Student: The target is a SPOR domain-containing protein from Bradyrhizobium, a family best known for binding cell-wall peptidoglycan. Target sequence: MKTAFTAWGQYPAATQAAPGAPDGNDSTGSYVVQVSSQRSEADAQASYKVLQDKFPGVLGAWAPIITRADAGTNGVFYRAAVGPFKTADEASQFCGTLKAAGGQCVVQRN
The binder is an antibody Fv with a heavy chain (HC) and a light chain (LC). Starting binder sequences: VH: QVQLVQSGAEVKKPGSSVKVSCEASGVKFSTQRFSWVRQAPGQGLEWMGGIIILFNKTNYAQKFQGRVTITADGLTSTVYMELSRLRSEDTAVYFCARDEVERGGTSLYIDIWGQGTMVTVSA VL: DIQMTQSPSSLSASVGDRVTITCRASQSVNDRLNWYQQKPGKAPSLLIFSASKRQSGVPSRFSGSGSGTDFTLTISSLQPEDFATYYCQQSRYPLYTFGQGTKVEIK

The two are predicted to dock like this:
């Protein structure tokens, strides 16, 4: 189970769990960084906008990737993420810059 | 301190491409973000696009999407802007510029500008 | 894209005058509004960021105000060196946009 790390991301991260990172250079952009998990698409978009305004140097240039996830007994969630990133290392570096600014995030395979 | 030095003026024919360089000094290049802004003669400033070096993340104004490419070379601390399928209305001065994030705030601004590169497109 | 409209497009004023330039955004940009000065033949330089914050080295006669969609740059006592074109620029969205400029001429 993956957990959301933002003020609005208190629900479990729901994703198709990725296997371990592929070697370096995945040409399709295989990774995202989840920054919020909410109960509706509108809330996920709104939470991302607030995070962009809070962390403009980190998030300002990225449009959100909003996906619907069914977490079974935990219900349906909508995730806001950043990406795609070609490698797990690049995604981890991005999440690290957000955490250094005071944010929270989870690297996920897309 | 921080300096942005651009390549020299260019004269181009319609339909060709131009690639303008911008060498940054006095700063750790990998942590920087840059913008390209142009100004046609007697006209205002027009933002074309930008790049965040650390993630090779580019954003382009819709007007230039598909014609502009911004790239960087970390070994030479140089940002490039390439504009393709040139037209006479692309005649302008092209500036590279450094974007900064306000300390403790939520705002971005451009604080350092290159000297500009004149590109003339004529038959 | 967010459109930024400046008013007036040009003005003439005497040394010592108070000059006011306005900038209107097509939608709210909160306080993410910057002002630049450009002298003929030169690159622009930053005057004001975050609507009202003066860049280091900018004389106190320059001030900015406003939020949301309506912004003002004021020069409280115009000096001969203030002959220039002034641009507003929104920075709330990563796709920045500039106003069309206001040319200030000294009589």
């Amino acid at each position: 189970m993956k957990t959301a790390f933002t003020a609005w991301g208190q629900y479990p991260a729901a994703t198709q769990a990725a296997p371990g990172a592929p070697d370096g250079n995945d040409s399709t952009g295989s990774y995202v960084v989840q920054v919020s998990s909410q109960r509706s698409e509108a809330d996920a978009q709104a939470s991302y906008k607030v995070l962009q305004d809070k962390f403009p140097g980190v998030l300002g240039a990225w449009a959100p990737i909003i996906t619907r996830a069914d977490a079974g007994t935990n219900g349906v969630f909508y995730r806001a993420a950043v990406g795609p990133f070609k490698t797990a290392d690049e995604a981890s570096q991005f999440c690290g810059t957000l955490k250094a600014a005071g944010g929270q995030c989870v690297v996920q395979r897309n | 301190q921080v300096q942005l030095v651009q390549s020299g003026a260019e004269v181009k024919k319609p339909g060709s491409s131009v690639k303008v360089s911008c060498e940054a000094s006095g700063v750790k290049f990998s942590t920087q973000r840059f913008s390209w802004v142009r100004q046609a003669p007697g006209q205002g400033l027009e933002w074309m696009g930008g790049i965040i070096i650390l993630f090779n993340k580019t954003n382009y104004a819709q007007k230039f999407q598909g014609r502009v490419t911004i790239t960087a070379d970390g070994l030479t601390s140089t940002v490039y802007m390439e504009l393709s399928r040139l037209r006479s209305e692309d005649t302008a001065v092209y500036f590279c510029a450094r974007d900064e994030v306000e300390r403790g705030g939520t705002s971005l601004y451009i604080d350092i500008w290159g000297q500009g590169t004149m590109v003339t497109v004529s038959a | 894209d967010i459109q930024m409209t400046q008013s007036p497009s040009s003005l003439s004023a005497s040394v010592g005058d108070r000059v006011t330039i306005t900038c209107r955004a097509s939608q709210s940009v909160n306080d993410r509004l910057n002002w630049y000065q450009q002298k003929p033949g030169k690159a622009p330089s930053l005057l004001i960021f975050s609507a009202s914050k003066r860049q280091s080295g900018v004389p106190s006669r320059f001030s900015g105000s406003g939020s949301g969609t309506d912004f003002t740059l004021t020069i409280s006592s115009l000096q001969p060196e203030d002959f220039a074109t002034y641009y507003c620029q929104q920075s709330r969205y990563p796709l920045y946009t500039f106003g069309q400029g206001t040319k200030v001429e000294i009589k």
Where does the one sit on the other?

Tutor: Residues are numbered straight along each chain as shown, not by an antibody scheme. Everything here, structures and binding outcomes alike, is computed; nothing is measured. In the starting model, the binder covers the target's D53 to W62 stretch and a second patch around F85, Q93 and F94. HC F55, in CDR-H2, packs against W62, F85, Q93 and F94, while HC K57 lies on W62 and HC N59 bonds to the backbone of A61. The side chain of HC R33, in CDR-H1, hydrogen-bonds to the backbone of G57, which HC V101 in CDR-H3 also packs against. In CDR-L3, LC R92 forms a salt bridge with D53 and LC P94 rests on G60.

Student: Trial 1 combines HC I52L in CDR-H2 with HC G105L in CDR-H3. Is the pair a gain-of-affinity substitution?

Tutor: No, it sharply reduces predicted affinity, so the parent stays as it is. In the parent, I52 lightly touches A61 and W62, and G105 grazes P56. The double mutant has no reliably modelled position on the target, so its new contacts can't be read. One possible reason is bulk: G105L puts a large side chain where there was none, close to P56. The trial can't separate the two mutations.

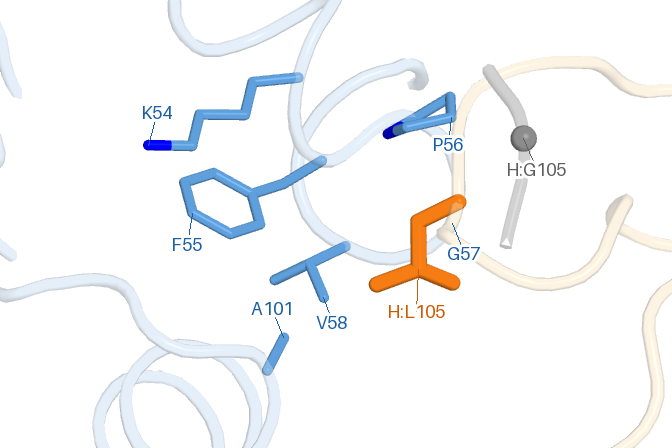
Close-up of HC G105L laid onto the earlier design's pose, with the old side chain gray, the new one orange and target residues K54, F55, P56, G57, V58 and A101 blue. Dashes in these pictures mark polar contacts in a single prediction; the description keeps to bonds found in a majority of the models.

Student: Trial 2 takes three mutations: HC R33Y in CDR-H1, HC T106I in CDR-H3 and LC R32S in CDR-L1. Does this variant bind more tightly or more loosely than the parent?

Tutor: Much more loosely, by prediction, and the parent is kept. R33 gives up its side-chain bond to the backbone of G57, while T106 and LC R32 only brush P56 and D53 beforehand. The model can't settle the variant on the target. Losing two long, positively charged side chains may contribute, but the three changes aren't tested apart.

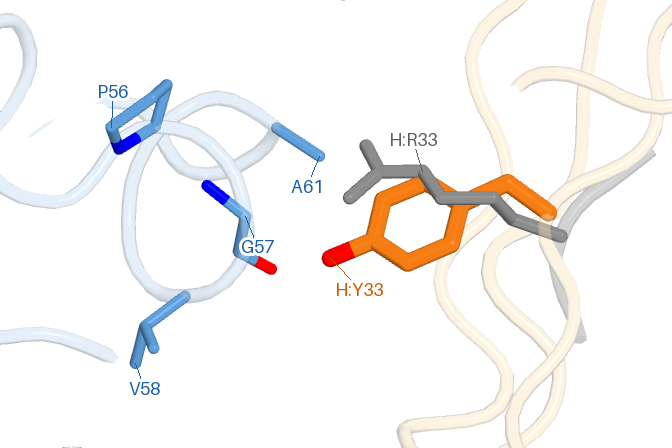
Close-up of HC R33Y laid onto the earlier design's pose, with target residues P56, G57, V58 and A61.

Student: Trial 3 has HC S30K in CDR-H1, HC L54M in CDR-H2 and HC T106S in CDR-H3. Does the set damage binding to the target?

Tutor: It doesn't; binding is predicted to improve, and all three mutations go into the new parent. Position 30 has no lasting contact before or after. L54 only grazes Q93, whereas M54 packs against it, and S106 sits more firmly on P56 than T106 does. Methionine's long, flexible side chain plausibly suits Q93, but the whole pose also shifts, so credit can't be divided.

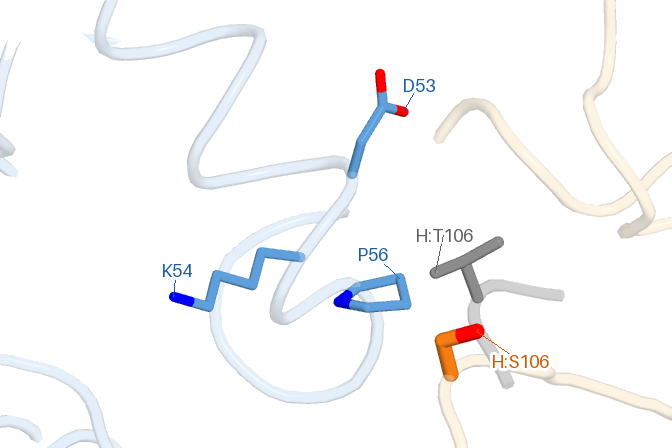
Close-up of HC T106S, with target residues D53, K54 and P56.

Student: Trial 4 puts HC F55Y and HC N59S together, both in CDR-H2. Is that a favourable change for binding?

Tutor: Unfavourable, according to the prediction, so neither is carried forward. Y55 still packs on W62, F85 and F94 but loses E90. S59 loses the bond to the backbone of A61 and merely grazes that residue. Serine's shorter side chain may be why, though the trial doesn't show which mutation costs more.

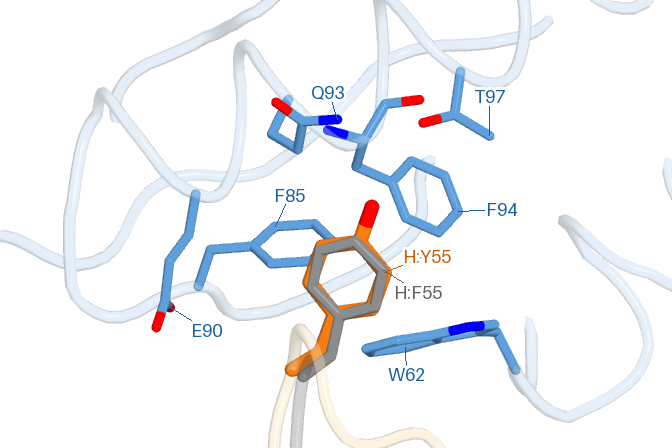
Close-up of HC F55Y, with target residues W62, F85, E90, Q93, F94 and T97.

Student: Trial 5 is HC R33D in CDR-H1, LC R32S in CDR-L1 and LC P94R in CDR-L3. What is the expected affinity change?

Tutor: A large decrease, and the parent stands. Before the change, R33 bonds to the backbone of G57, LC R32 bonds to the backbone of D53, and P94 lightly touches G60 and A61. Afterwards no dependable pose remains. R33D swaps a positive charge for a negative one and R32S removes another, which may hurt, but P94R could share the blame.

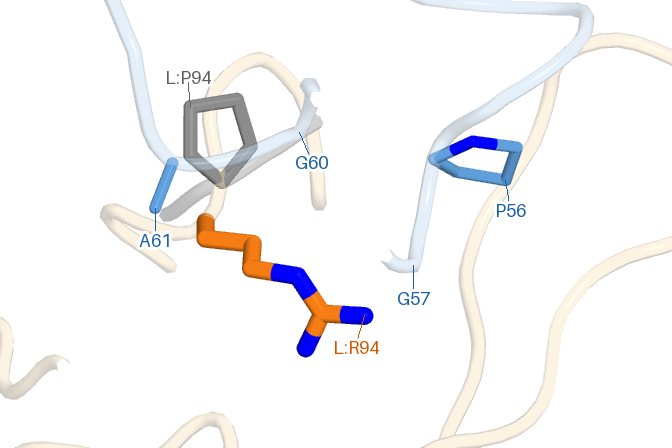
Close-up of LC P94R, with target residues P56, G57, G60 and A61.

Student: Trial 6 pairs HC K57I in CDR-H2 with HC V101T in CDR-H3. Is it a gain-of-affinity substitution?

Tutor: No, predicted affinity falls steeply, and the parent is unchanged. K57 lies along A61 and W62, and V101 packs on G57. With both replaced, the model finds no trustworthy placement. Isoleucine is shorter than lysine and uncharged, while threonine is more polar than valine; either difference could matter.

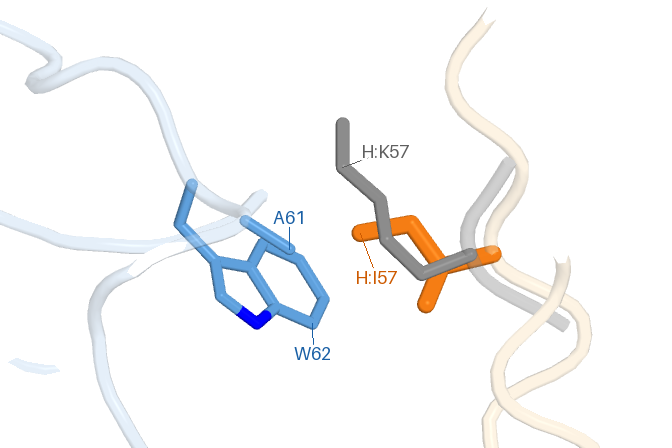
Close-up of HC K57I laid onto the earlier design's pose, with target residues A61 and W62.

Student: Trial 7 joins HC R33Y in CDR-H1 to HC F55I in CDR-H2. Does this variant bind more tightly or more loosely than the parent?

Tutor: Far more loosely in the prediction, so the parent remains. The parent has R33 bonded to the backbone of G57 and F55 packed among W62, F85, E90 and F94. The variant's pose is too uncertain to read. Isoleucine has no aromatic ring to set against W62, F85 and F94, a likely handicap, though R33Y changes at the same time.

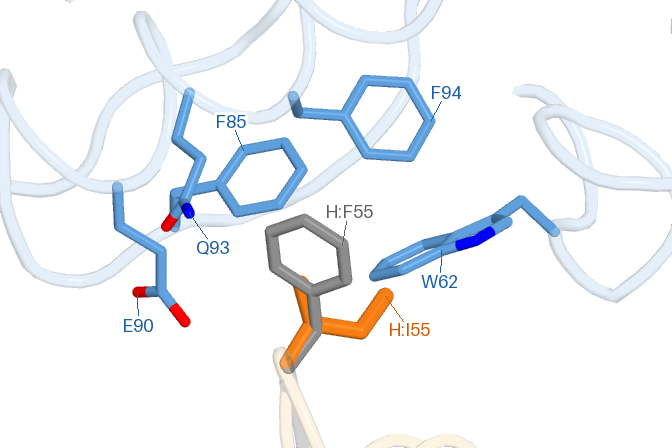
Close-up of HC F55I laid onto the earlier design's pose, with target residues W62, F85, E90, Q93 and F94.

Student: Trial 8 combines HC N59W in CDR-H2 with LC Y93N in CDR-L3. Does the pair damage binding?

Tutor: It doesn't; binding is predicted to improve, and both mutations join the parent. N59 both packs on A61 and bonds to its backbone. W59 gives up that bond but keeps the packing, perhaps with more nonpolar surface to offer. Position 93 of the LC makes no steady contact in either version, so its share is unknown.

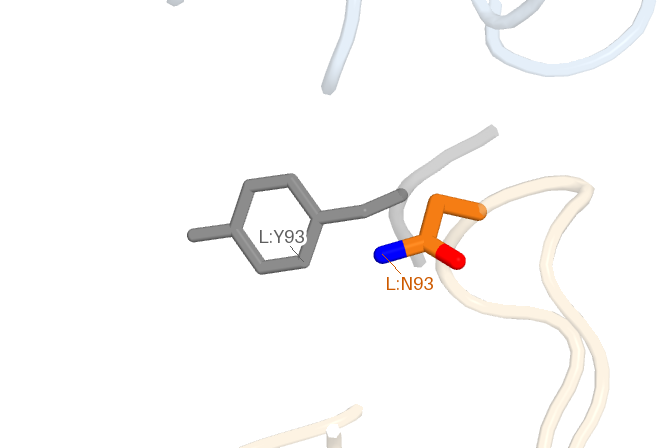
Close-up of LC Y93N, where no target residue is close enough to be drawn.

Student: Trial 9 tests HC K57V in CDR-H2 with HC S106K in CDR-H3. Is this favourable for binding?

Tutor: No, strongly unfavourable by prediction; the parent is kept. V57 still packs on W62 but loses A61, which fits its shorter side chain. K106 leaves K54 and P56 and packs on the target's F55 instead. Elsewhere, HC I52 loses its packing on W62 and HC F55 its packing on Q93, so the damage extends beyond the mutated positions.

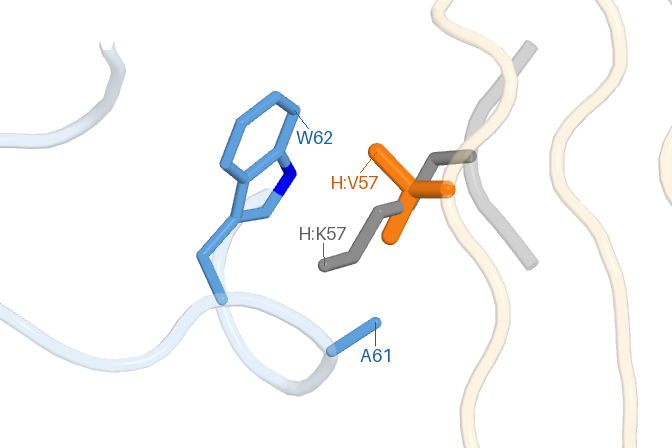
Close-up of HC K57V, with target residues A61 and W62.

Student: Trial 10 has HC R33K in CDR-H1 and HC L108S in CDR-H3. What is the expected affinity change?

Tutor: A large decrease, leaving the parent in place. K33 only grazes G57 and W8, without R33's bond to the G57 backbone. S108 keeps a faint touch on G57 where L108 packs on both P56 and G57, as expected of a smaller, more polar side chain. The pose shifts, and LC R32 gains a bond to the backbone of K54, but HC I52 and HC F55 lose packing on W62 and Q93.

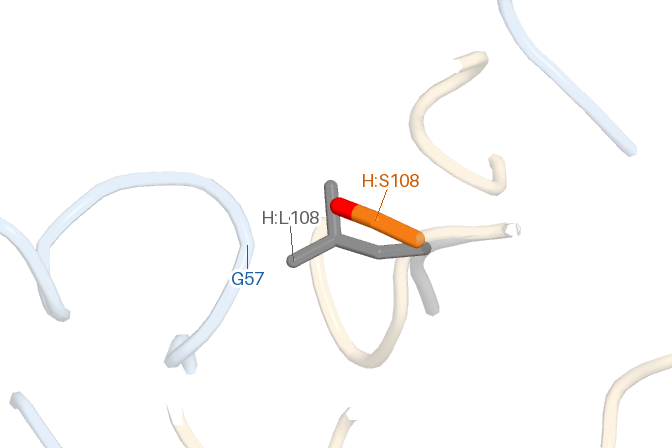
Close-up of HC L108S, with the old binder laid onto the new pose and target residue G57.

Student: Trial 11 is HC S106D in CDR-H3 plus LC R32S in CDR-L1. Is it a gain-of-affinity substitution?

Tutor: No, it cuts predicted affinity heavily, and the parent stays. S106 lightly touches K54 and P56, while LC R32 packs on P56 and bonds to the backbone of D53. The variant has no convincing pose. An acid near K54 might look attractive on charge alone, yet the pair fails; losing the long arginine is a plausible cause, not a proven one.

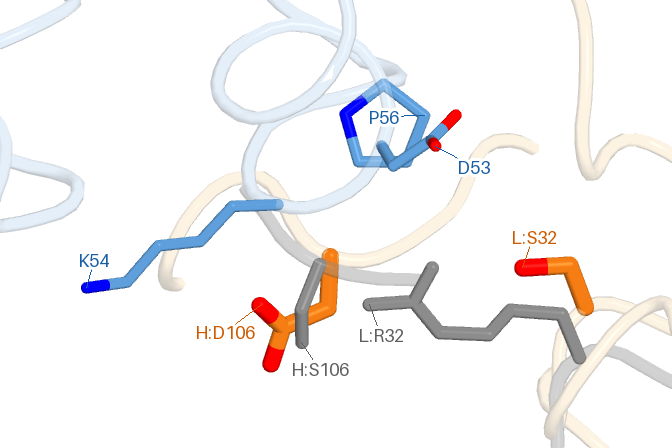
Close-up of HC S106D and LC R32S, with target residues D53, K54 and P56.

Student: Trial 12 brings HC R33K in CDR-H1 and HC S106V in CDR-H3. Does it bind more tightly or more loosely than the parent?

Tutor: Much more loosely, the model predicts, so nothing is carried forward. V106 keeps the same light touches on K54 and P56 as S106. K33, however, has no steady contact, and the bond to the backbone of G57 is gone. That points towards position 33 as the main problem, and suggests that positive charge alone doesn't replace arginine there.

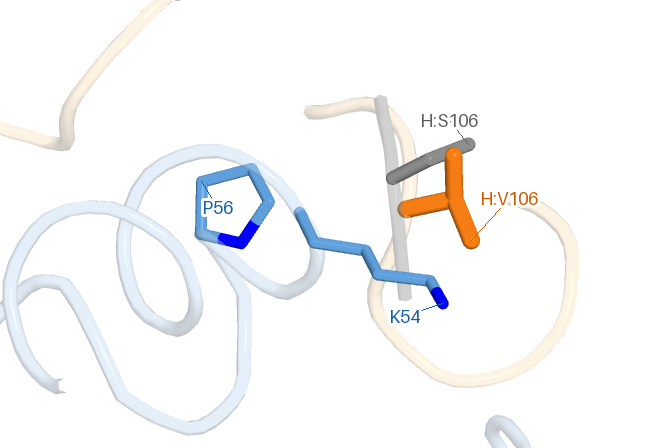
Close-up of HC S106V, with target residues K54 and P56.

Student: Trial 13 sets HC R33F in CDR-H1 beside HC S106N in CDR-H3. Does that damage binding?

Tutor: It does; predicted binding suffers badly, and the parent is retained. Phenylalanine's side chain can't make the hydrogen bond that R33 makes to the backbone of G57, a likely part of the loss. S106 has only light contacts with K54 and P56 to begin with. The variant's own contacts can't be trusted, so N106 isn't cleared.

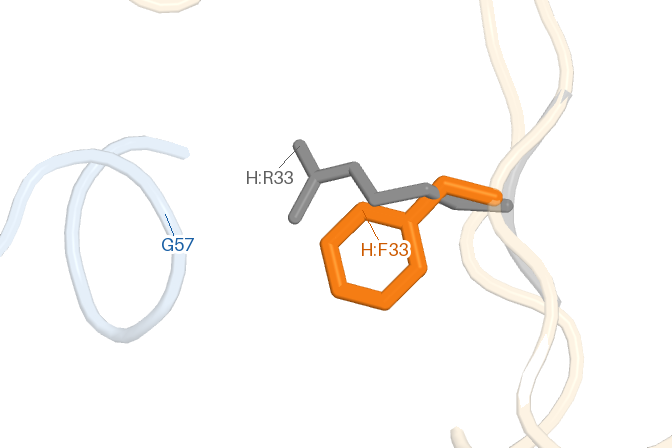
Close-up of HC R33F laid onto the earlier design's pose, with target residue G57.

Student: Trial 14 changes HC E102N and HC G104Y, both in CDR-H3. Is the pair favourable?

Tutor: Yes, favourable by prediction, and both enter the parent. Position 102 has no steady contact before or after. G104 grazes F55 and A101 of the target, and Y104 adds only a light touch on K54. Those small differences don't really explain the gain.

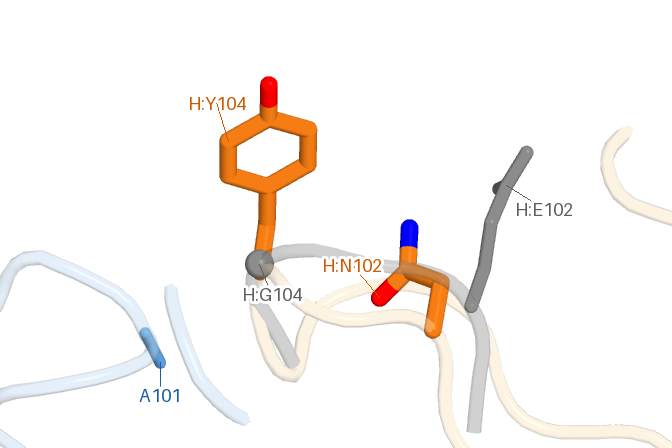
Close-up of HC G104Y and HC E102N, with target residue A101.

Student: Trial 15 takes HC R103K and HC L108Q in CDR-H3 with LC N93T in CDR-L3. What is the expected affinity change?

Tutor: A decrease, so the parent holds. K103 keeps R103's light touches on A100 and A101. Q108 still packs on G57 but loses P56, and T93 loses a faint contact with P56. Polar glutamine may suit P56 less well than leucine, though the trial doesn't isolate it.

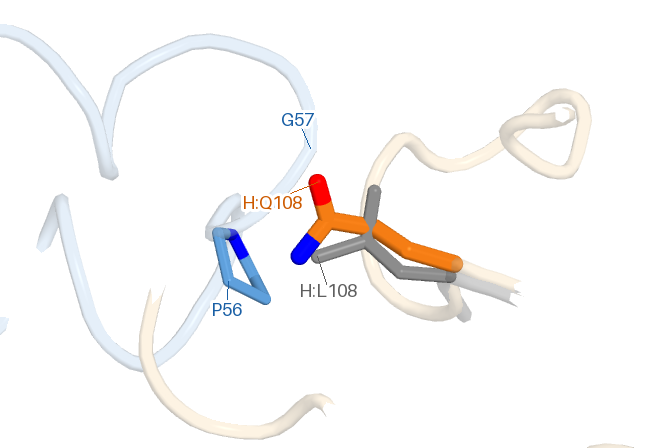
Close-up of HC L108Q, with target residues P56 and G57.

Student: Trial 16 pairs HC M54T with HC F55Y, both in CDR-H2. Is it a gain-of-affinity substitution?

Tutor: No, predicted affinity is about unchanged, and the parent is kept. T54 only brushes E90 and Q93, where M54 packs on Q93. Y55 keeps W62, F85 and F94, trades Q93 for E90, and its side chain gains a bond to the backbone of F94. That gain may offset the weaker contact at 54.

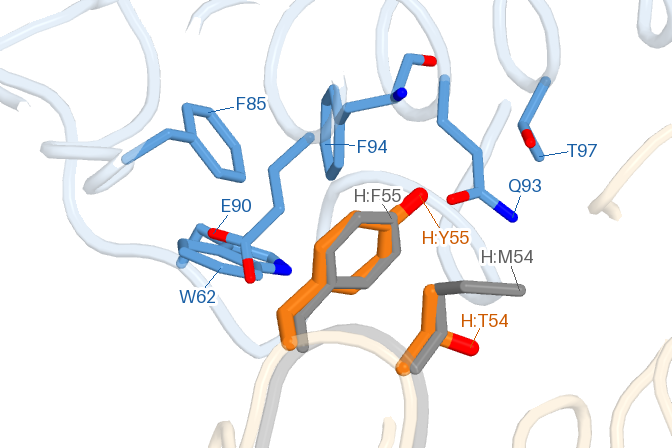
Close-up of HC F55Y and HC M54T, with target residues W62, F85, E90, Q93, F94 and T97.

Student: Which design finishes as the best?

Tutor: The parent set in trial 14, predicted to bind far better than the start. It carries HC S30K, L54M, N59W, E102N, G104Y and T106S, plus LC Y93N. Final binder sequences: VH: QVQLVQSGAEVKKPGSSVKVSCEASGVKFKTQRFSWVRQAPGQGLEWMGGIIIMFNKTWYAQKFQGRVTITADGLTSTVYMELSRLRSEDTAVYFCARDEVNRYGSSLYIDIWGQGTMVTVSA VL: DIQMTQSPSSLSASVGDRVTITCRASQSVNDRLNWYQQKPGKAPSLLIFSASKRQSGVPSRFSGSGSGTDFTLTISSLQPEDFATYYCQQSRNPLYTFGQGTKVEIK

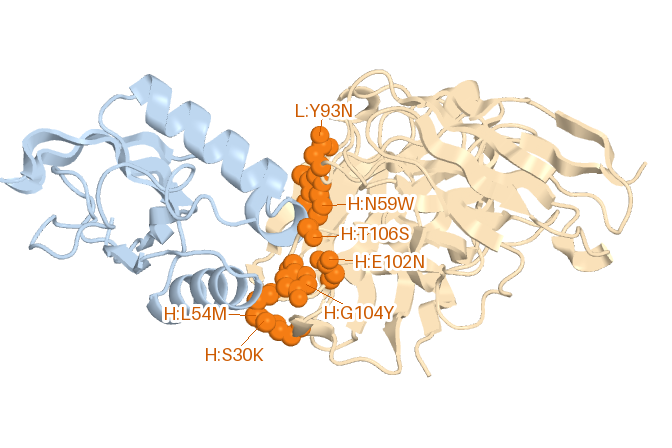
The whole final complex, target pale blue and binder pale orange, with the side chains that differ from the start as orange spheres.

Student: What does this target want from a binder, then?

Tutor: The predictions favor arginine at HC 33, bonded to the backbone of G57. Tyrosine, aspartate, lysine and phenylalanine all come with large predicted losses there, though always alongside other mutations. At HC 55, they favor an aromatic ring for W62, F85 and F94: tyrosine is tolerated in one pairing and part of a loss in another, while isoleucine appears only in a severe failure.

Around that core, HC 57 favors a long lysine over A61 and W62, since both shorter, uncharged replacements sit in failed pairs. HC 59 favors tryptophan on A61 over serine, and methionine at HC 54 gives good packing on Q93. Leucine at HC 108 suits P56 and G57 better than serine or glutamine seem to. On the LC, keep R32 and R92 near D53; R32S appears in three large losses, never alone, and R92 is never varied.

Be wary of bulk at HC 105, where glycine's backbone bonds with that of G57 in the final model, and of replacing serine at HC 106, where every later substitution accompanies a large loss but none is isolated. HC 30 and 102 and LC 93 have little or no contact, so their contribution to the predicted gains remains open.